Mutating a nanobody against a DUF2769 domain-containing protein

The target was a DUF2769 domain-containing protein, and the binder was a 118-residue nanobody. Nothing was measured: every structure and outcome here came from a computed prediction.

Target sequence: MAKVKDTPENLKICLQGNCDKCPSYPEGSGEGLYCARSKSKKPIERKGCNCPECPVWIDNGLSGMYYCIKGSAI

Starting nanobody: QVQLQESGGGLVQAGGSLRLSCAASGSISSNNYMGWYRQAPGKEREFVAAINDYGRAAYADSVKGRFTISRDNAKNTVYLQMNSLKPEDTAVYYCAVILTYYGYRRYWGQGTQVTVSS

Residues are numbered sequentially along each chain, not by an antibody scheme. The starting design sat across the target's helical stretch from Pro52 to Asp59. The nanobody's framework residues Tyr37, Arg45 and Trp108 gathered around target Glu53, with Arg45 forming a salt bridge, while Phe47 lay against target Trp57. CDR1 and CDR2 met the target near Ile58, and CDR3 reached its Gln16–Asn18 loop. Each mutant was built on, and compared with, the best design so far, called the working design.

1. In p.Tyr33Trp + p.Ala50Val, two nanobody side chains grew. Tyr33 in CDR1 had rested on target Pro55, Ile58 and Asp59, hydrogen-bonding to the last, and Ala50 in CDR2 had touched target Ile58. The computed result was weaker binding. No reliable pose emerged; the extra bulk may have crowded the helix.

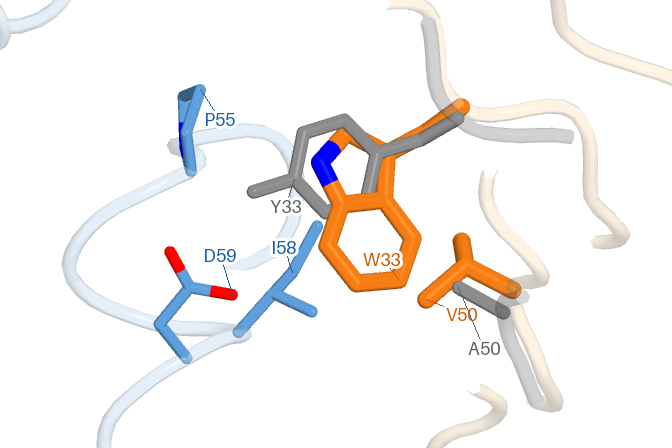
The p.Tyr33Trp + p.Ala50Val sites near target Pro55, Ile58 and Asp59, with old side chains gray, new ones orange and target residues blue. Dashes in these pictures mark polar contacts in a single prediction; the text follows the consensus of the predictions, so the two can differ.

2. The pair p.Tyr104Trp + p.Arg106Tyr altered CDR3. Tyr104 had contacted target Ile13, Gln16, Asn18 and Pro55, while Arg106 had a salt bridge to target Glu53 and a hydrogen bond to the Gly17 backbone. Predicted binding afterward was far weaker. The model could not place the nanobody confidently, perhaps because two large rings were hard to fit beside the loop.

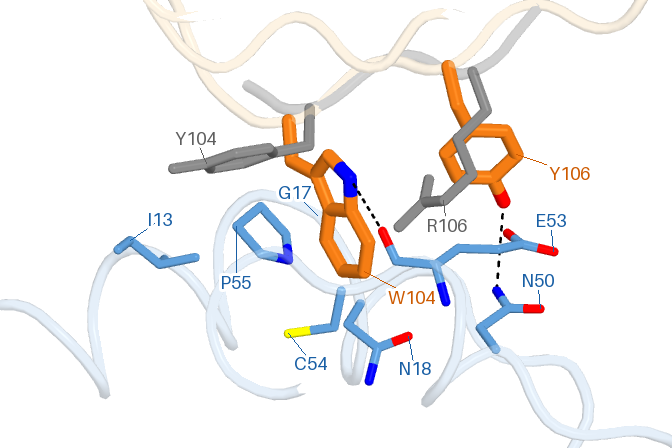
The p.Tyr104Trp + p.Arg106Tyr sites with target residues including Gly17, Asn18 and Glu53.

3. With p.Tyr33Asp + p.Ile98Asn, small polar groups replaced the ring on the target helix and the CDR3 isoleucine lying against target Glu53. In summary, the prediction was a large setback. The pose was uncertain. Nonpolar surface was lost, and Asp33 might have repelled target Asp59.

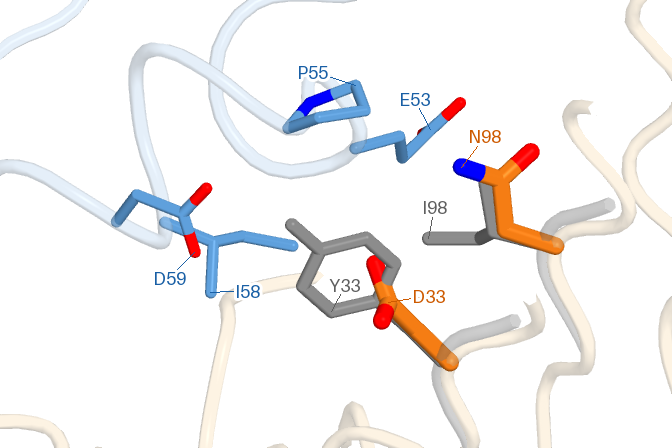
The p.Tyr33Asp + p.Ile98Asn mutant laid onto the earlier pose, near target Glu53, Pro55, Ile58 and Asp59.

4. Next, p.Tyr33Phe + p.Tyr104Arg removed the hydroxyl bonded to target Asp59 and the ring spanning target Ile13, Asn18 and Pro55. If these were introduced, the model predicted, binding would weaken greatly. No dependable pose was found. Phenylalanine cannot supply that hydrogen bond, but the new charge at 104 could equally have been responsible.

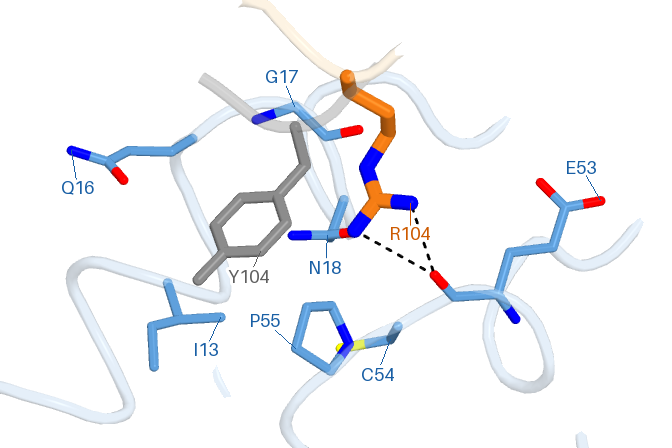
The p.Tyr104Arg site with target residues including Ile13, Gln16, Asn18 and Pro55.

5. In p.Ile98Glu + p.Gly103Pro, the outgoing isoleucine had leaned on target Glu53, and the CDR3 glycine had only grazed target Gln16. Much weaker binding was computed. The placement was unresolved. An acid beside Glu53 would plausibly be repelled, and proline may have restricted the CDR3 backbone.

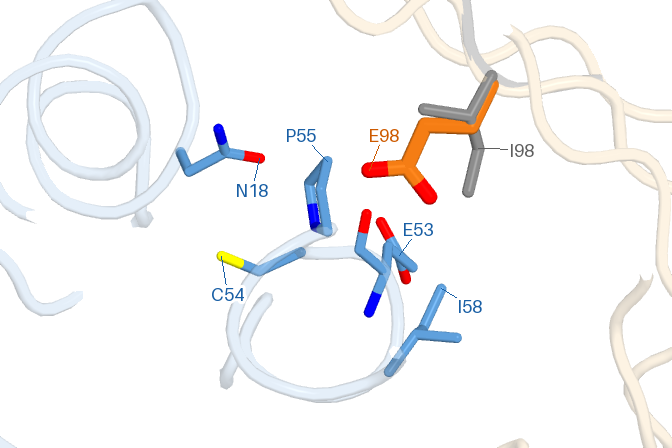
The p.Ile98Glu mutation laid onto the earlier pose, near target Asn18, Glu53 and Pro55.

6. The mutant p.Tyr33Arg + p.Asp53Ser exchanged the ring on target Pro55, Ile58 and Asp59, along with a CDR2 aspartate that had no steady target contact. Binding afterward was predicted to be far weaker, with no trustworthy pose. Arginine could in principle pair with Asp59, but it may have been a poor substitute for a ring on the nonpolar residues.

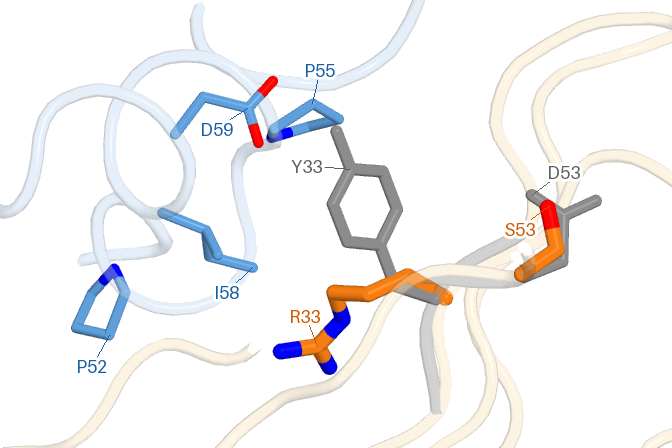
The p.Tyr33Arg + p.Asp53Ser mutant laid onto the earlier pose, near target Pro55, Ile58 and Asp59.

7. In p.Ala58Phe + p.Arg106Leu, the nanobody's CDR2 alanine had scarcely reached target Ile58, and its arginine had bonded to target Gly17 and Glu53. The computed verdict was an improvement, and this became the working design. Phe58 covered target Ile58 and Asp59, while Leu106 still lay against Glu53. Nanobody Thr100 gained contact with target Pro55, and Tyr104 left target Ile13 but hydrogen-bonded to Asn18 and the Glu53 backbone. The added packing and bonds may have outweighed the loss of the salt bridges from both Arg106 and Arg45.

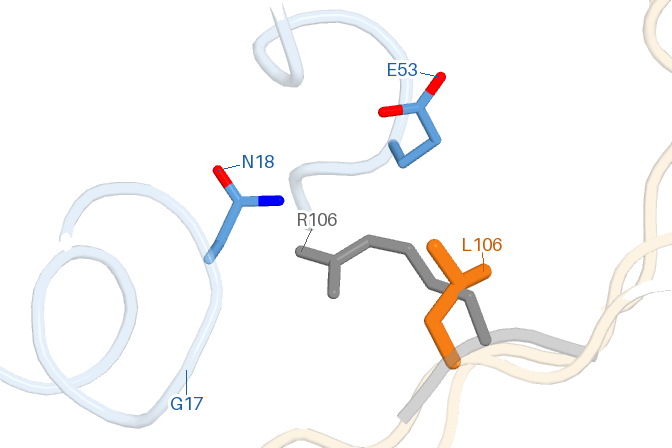
The p.Arg106Leu site with target Gly17, Asn18 and Glu53.

8. The pair p.Met34Glu + p.Phe58Ala changed a CDR1 methionine with no steady target contact and the ring covering target Ile58 and Asp59. With these introduced, binding was expected to weaken. Glu34 made no steady contact either, and Ala58 only brushed Ile58. Lost packing was a likely cause, though a charge at the usually buried position 34 could also have disturbed the fold.

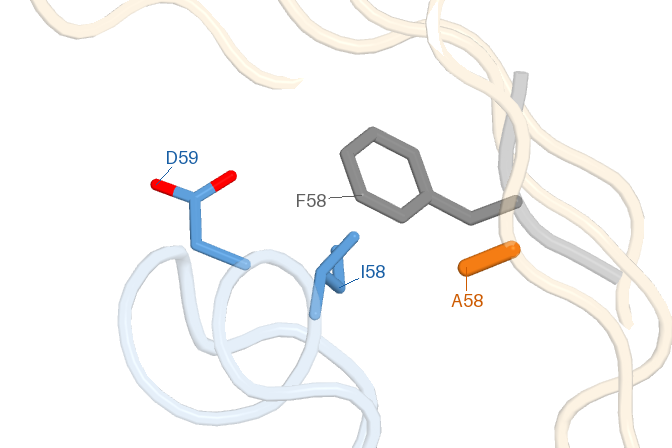
The p.Phe58Ala site with target Ile58 and Asp59.

9. In p.Tyr33Lys + p.Leu106Trp, the tyrosine had sat on target Pro55, Ile58 and Asp59, and the leucine on target Glu53. The calculation gave far weaker binding and no convincing pose. A flexible lysine may have covered the helix poorly, and tryptophan may have been too bulky at 106.

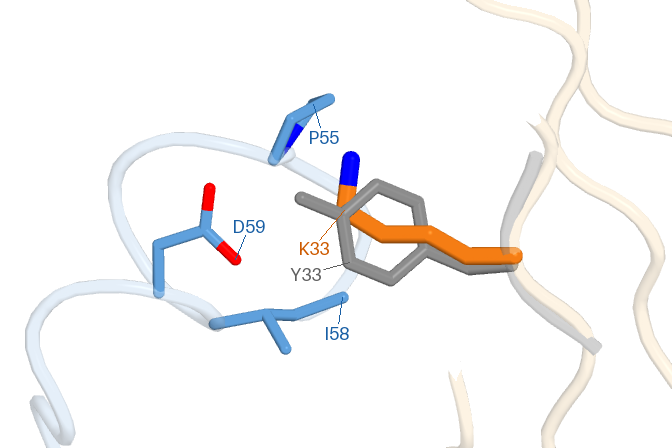
The p.Tyr33Lys mutation laid onto the earlier pose, near target Pro55, Ile58 and Asp59.

10. The mutant p.Phe58Ala + p.Ile98Leu removed the ring on target Ile58 and Asp59 and reshaped the side chain touching target Glu53. Modelled binding afterward was weaker. Leu98 kept its contact, but Ala58 hardly reached the helix, and nanobody Tyr104 lost its bond to target Asn18. A second decline with Ala58 suggested that the ring mattered.

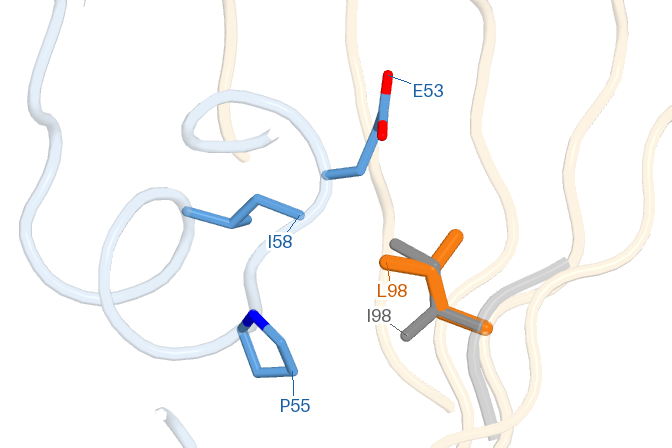
The p.Ile98Leu site with target Glu53, Pro55 and Ile58.

11. In p.Tyr104Gly + p.Leu106Lys, the tyrosine had rested on target Gly17, Asn18 and Pro55, bonding to Asn18 and the Glu53 backbone, and the leucine had touched Glu53. Overall, an improvement was predicted, and this became the working design. Gly104 made a backbone-to-backbone hydrogen bond with target Gln16, and Lys106 bonded to Asn18 while lying along Glu53. In the nanobody, Arg45 regained its salt bridge, Thr100 reached target Ile13 and Tyr101 bonded to target Glu9, although Tyr33 and Ala50 lost some packing. Removing the ring may have let CDR3 settle differently, with lysine supplying the bond to Asn18.

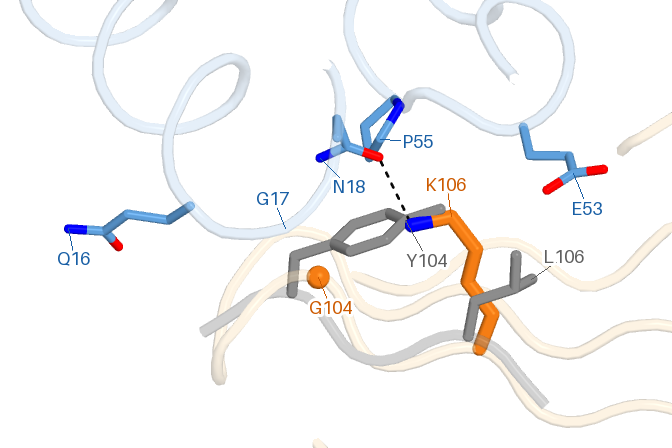
The p.Tyr104Gly + p.Leu106Lys sites with target Gln16, Gly17, Asn18, Glu53 and Pro55.

12. The pair p.Tyr101Phe + p.Lys106His replaced the CDR3 residues hydrogen-bonded to target Glu9 and Asn18, respectively. If both were made, predicted binding would weaken. Phe101 only skimmed target Ile13 and Gln16, while His106 touched target Glu53 and bonded to its backbone. That bond apparently did not make up for the two lost.

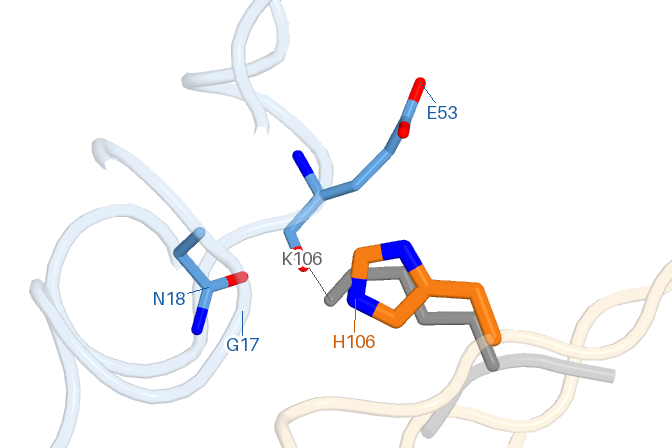
The p.Lys106His site with target Gly17, Asn18 and Glu53.

13. With p.Phe58Ala + p.Gly104Tyr, two starting residues replaced the ring on target Ile58 and Asp59 and the glycine bonded to target Gln16. Far weaker binding was computed. Tyr104 recovered its contacts around target Asn18 and Pro55, but Ala58 offered little. Nanobody Thr100, Tyr101 and Lys106 lost their links to target Ile13, Glu9 and Asn18, respectively. Despite some gains elsewhere, the tyrosine seemed to displace the contacts of its CDR3 neighbors.

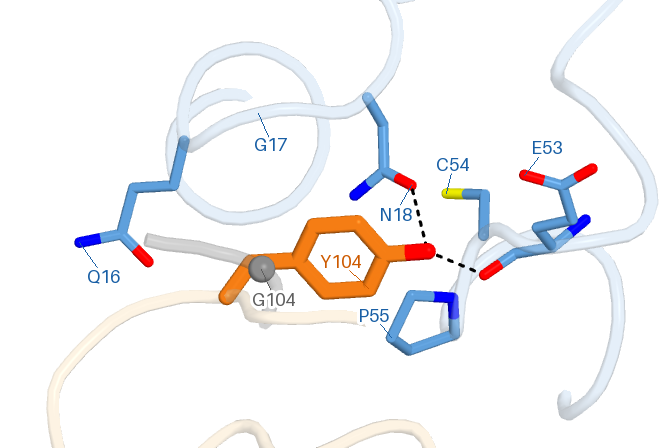
The p.Gly104Tyr site with target residues including Gln16, Asn18, Glu53 and Pro55.

14. In p.Tyr33Leu + p.Tyr101Lys, the two tyrosines had hydrogen-bonded to target Asp59 and Glu9, respectively, with Tyr33 also covering Pro55 and Ile58. Binding afterward was much weaker in the model. Leu33 kept the nonpolar contacts without the bond, Lys101 found no steady partner, and nanobody Gly104 lost its bond to target Gln16. Packing alone apparently fell short, and a positive charge did not guarantee pairing with Glu9.

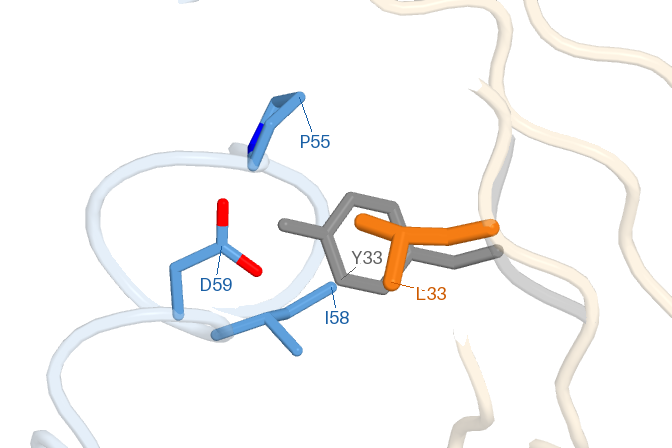
The p.Tyr33Leu site with target Pro55, Ile58 and Asp59.

15. The mutant p.Asn52Glu + p.Gly104Asp put acids in place of a CDR2 asparagine without steady target contact and the glycine bonded to target Gln16. The predicted outcome was a large setback. No pose could be assigned with confidence, possibly because added negative charge suited this already acidic target face poorly.

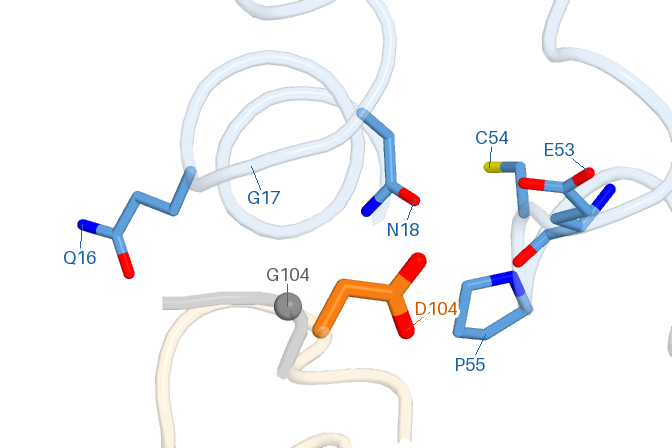
The p.Gly104Asp mutation laid onto the earlier pose, near target Gln16, Asn18 and Glu53.

16. In p.Gly103Tyr + p.Gly104Gln, the first glycine had lightly touched target Gln16 and Gly17, and the second had bonded to the Gln16 backbone. With both replaced, binding was expected to weaken. Yet Tyr103 reached target Lys21, Gln104 kept the backbone bond and lay along the target loop, and nanobody Lys106 gained a salt bridge to target Glu53. The contacts did not explain the decline; CDR3 may have needed its glycine flexibility.

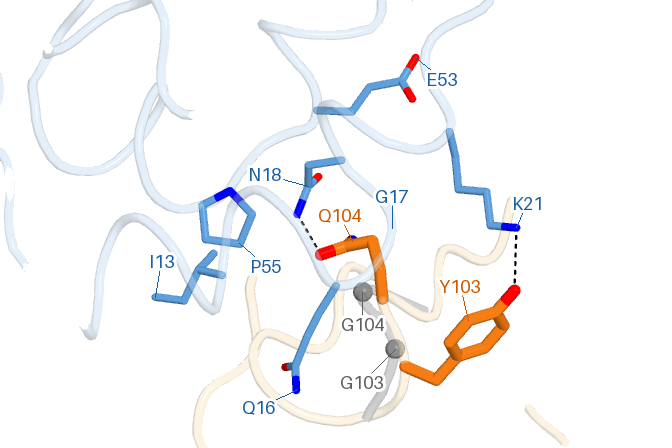
The p.Gly103Tyr + p.Gly104Gln sites with target residues including Gln16, Gly17, Asn18 and Lys21.

17. The pair p.Tyr33Thr + p.Ala50Ile shrank the residue on target Pro55, Ile58 and Asp59 and enlarged one just brushing Ile58. The model gave far weaker binding. The pose shifted: Thr33 retained only Ile58, Ile50 met target Trp57, and nanobody Phe58 slid off Ile58 and Asp59 onto Trp57. Redistributing the bulk probably spoiled the fit against the helix.

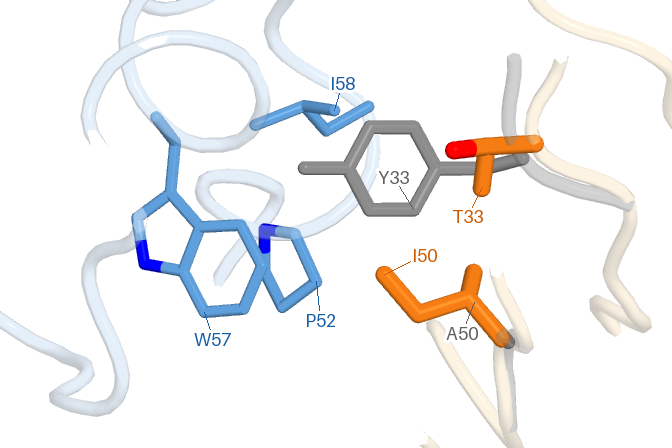
The p.Tyr33Thr + p.Ala50Ile sites, with the old binder laid onto the new pose, near target Pro52, Trp57 and Ile58.

18. In p.Phe58Asn + p.Gly103Ser, the ring had covered target Ile58 and Asp59, and the glycine had grazed target Gln16 and Gly17. Predicted binding afterward was weaker. Ser103 stayed marginal, while Asn58 touched Ile58 and bonded to its backbone, and nanobody Arg56 formed a salt bridge with Asp59. These polar gains apparently did not replace the ring's broader coverage.

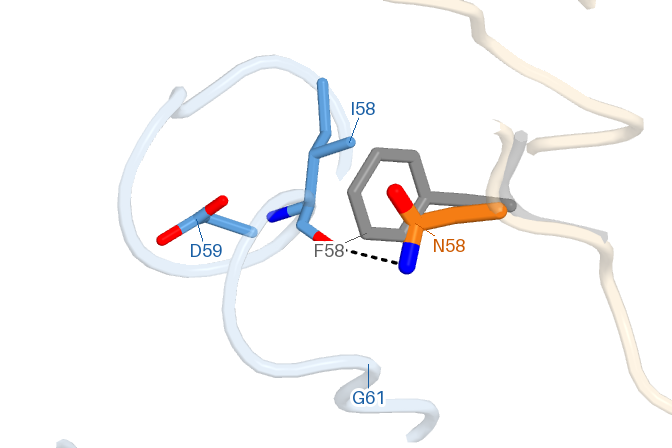
The p.Phe58Asn site with target Ile58, Asp59 and Gly61.

The best design overall was mutant 11, which differed from the start by p.Ala58Phe + p.Tyr104Gly + p.Arg106Lys. It was predicted to bind far better than the starting nanobody, with moderate confidence in the interface.

Final nanobody: QVQLQESGGGLVQAGGSLRLSCAASGSISSNNYMGWYRQAPGKEREFVAAINDYGRAFYADSVKGRFTISRDNAKNTVYLQMNSLKPEDTAVYYCAVILTYYGGRKYWGQGTQVTVSS

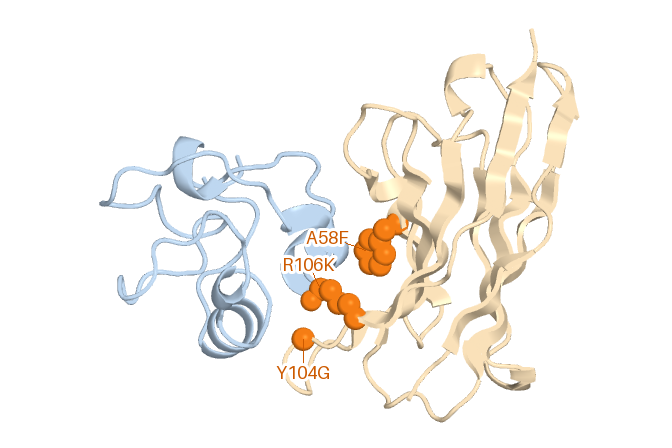
The final complex, with the target pale blue, the nanobody pale orange and side chains differing from the start as orange spheres.

Because mutations came in pairs, preferences at single positions remained inferences. On the target's Pro55–Asp59 helix, the predictions favored two nanobody rings: Tyr33, combining packing with a hydrogen bond to Asp59, and Phe58, covering Ile58 and Asp59. Every mutant that replaced either fared worse. Around target Glu53, they favored nonpolar Ile98 amid the never-varied framework residues Tyr37, Arg45 and Trp108, with Phe47 nearby on target Trp57.

In CDR3, the predictions favored Thr100 against target Ile13 and Pro55, a tyrosine hydroxyl at 101 for target Glu9, glycines at 103 and 104 beside target Gln16, and a slender lysine at 106 reaching target Asn18. They argued against adding acids near this acidic face, enlarging Ala50 or putting rings at 106.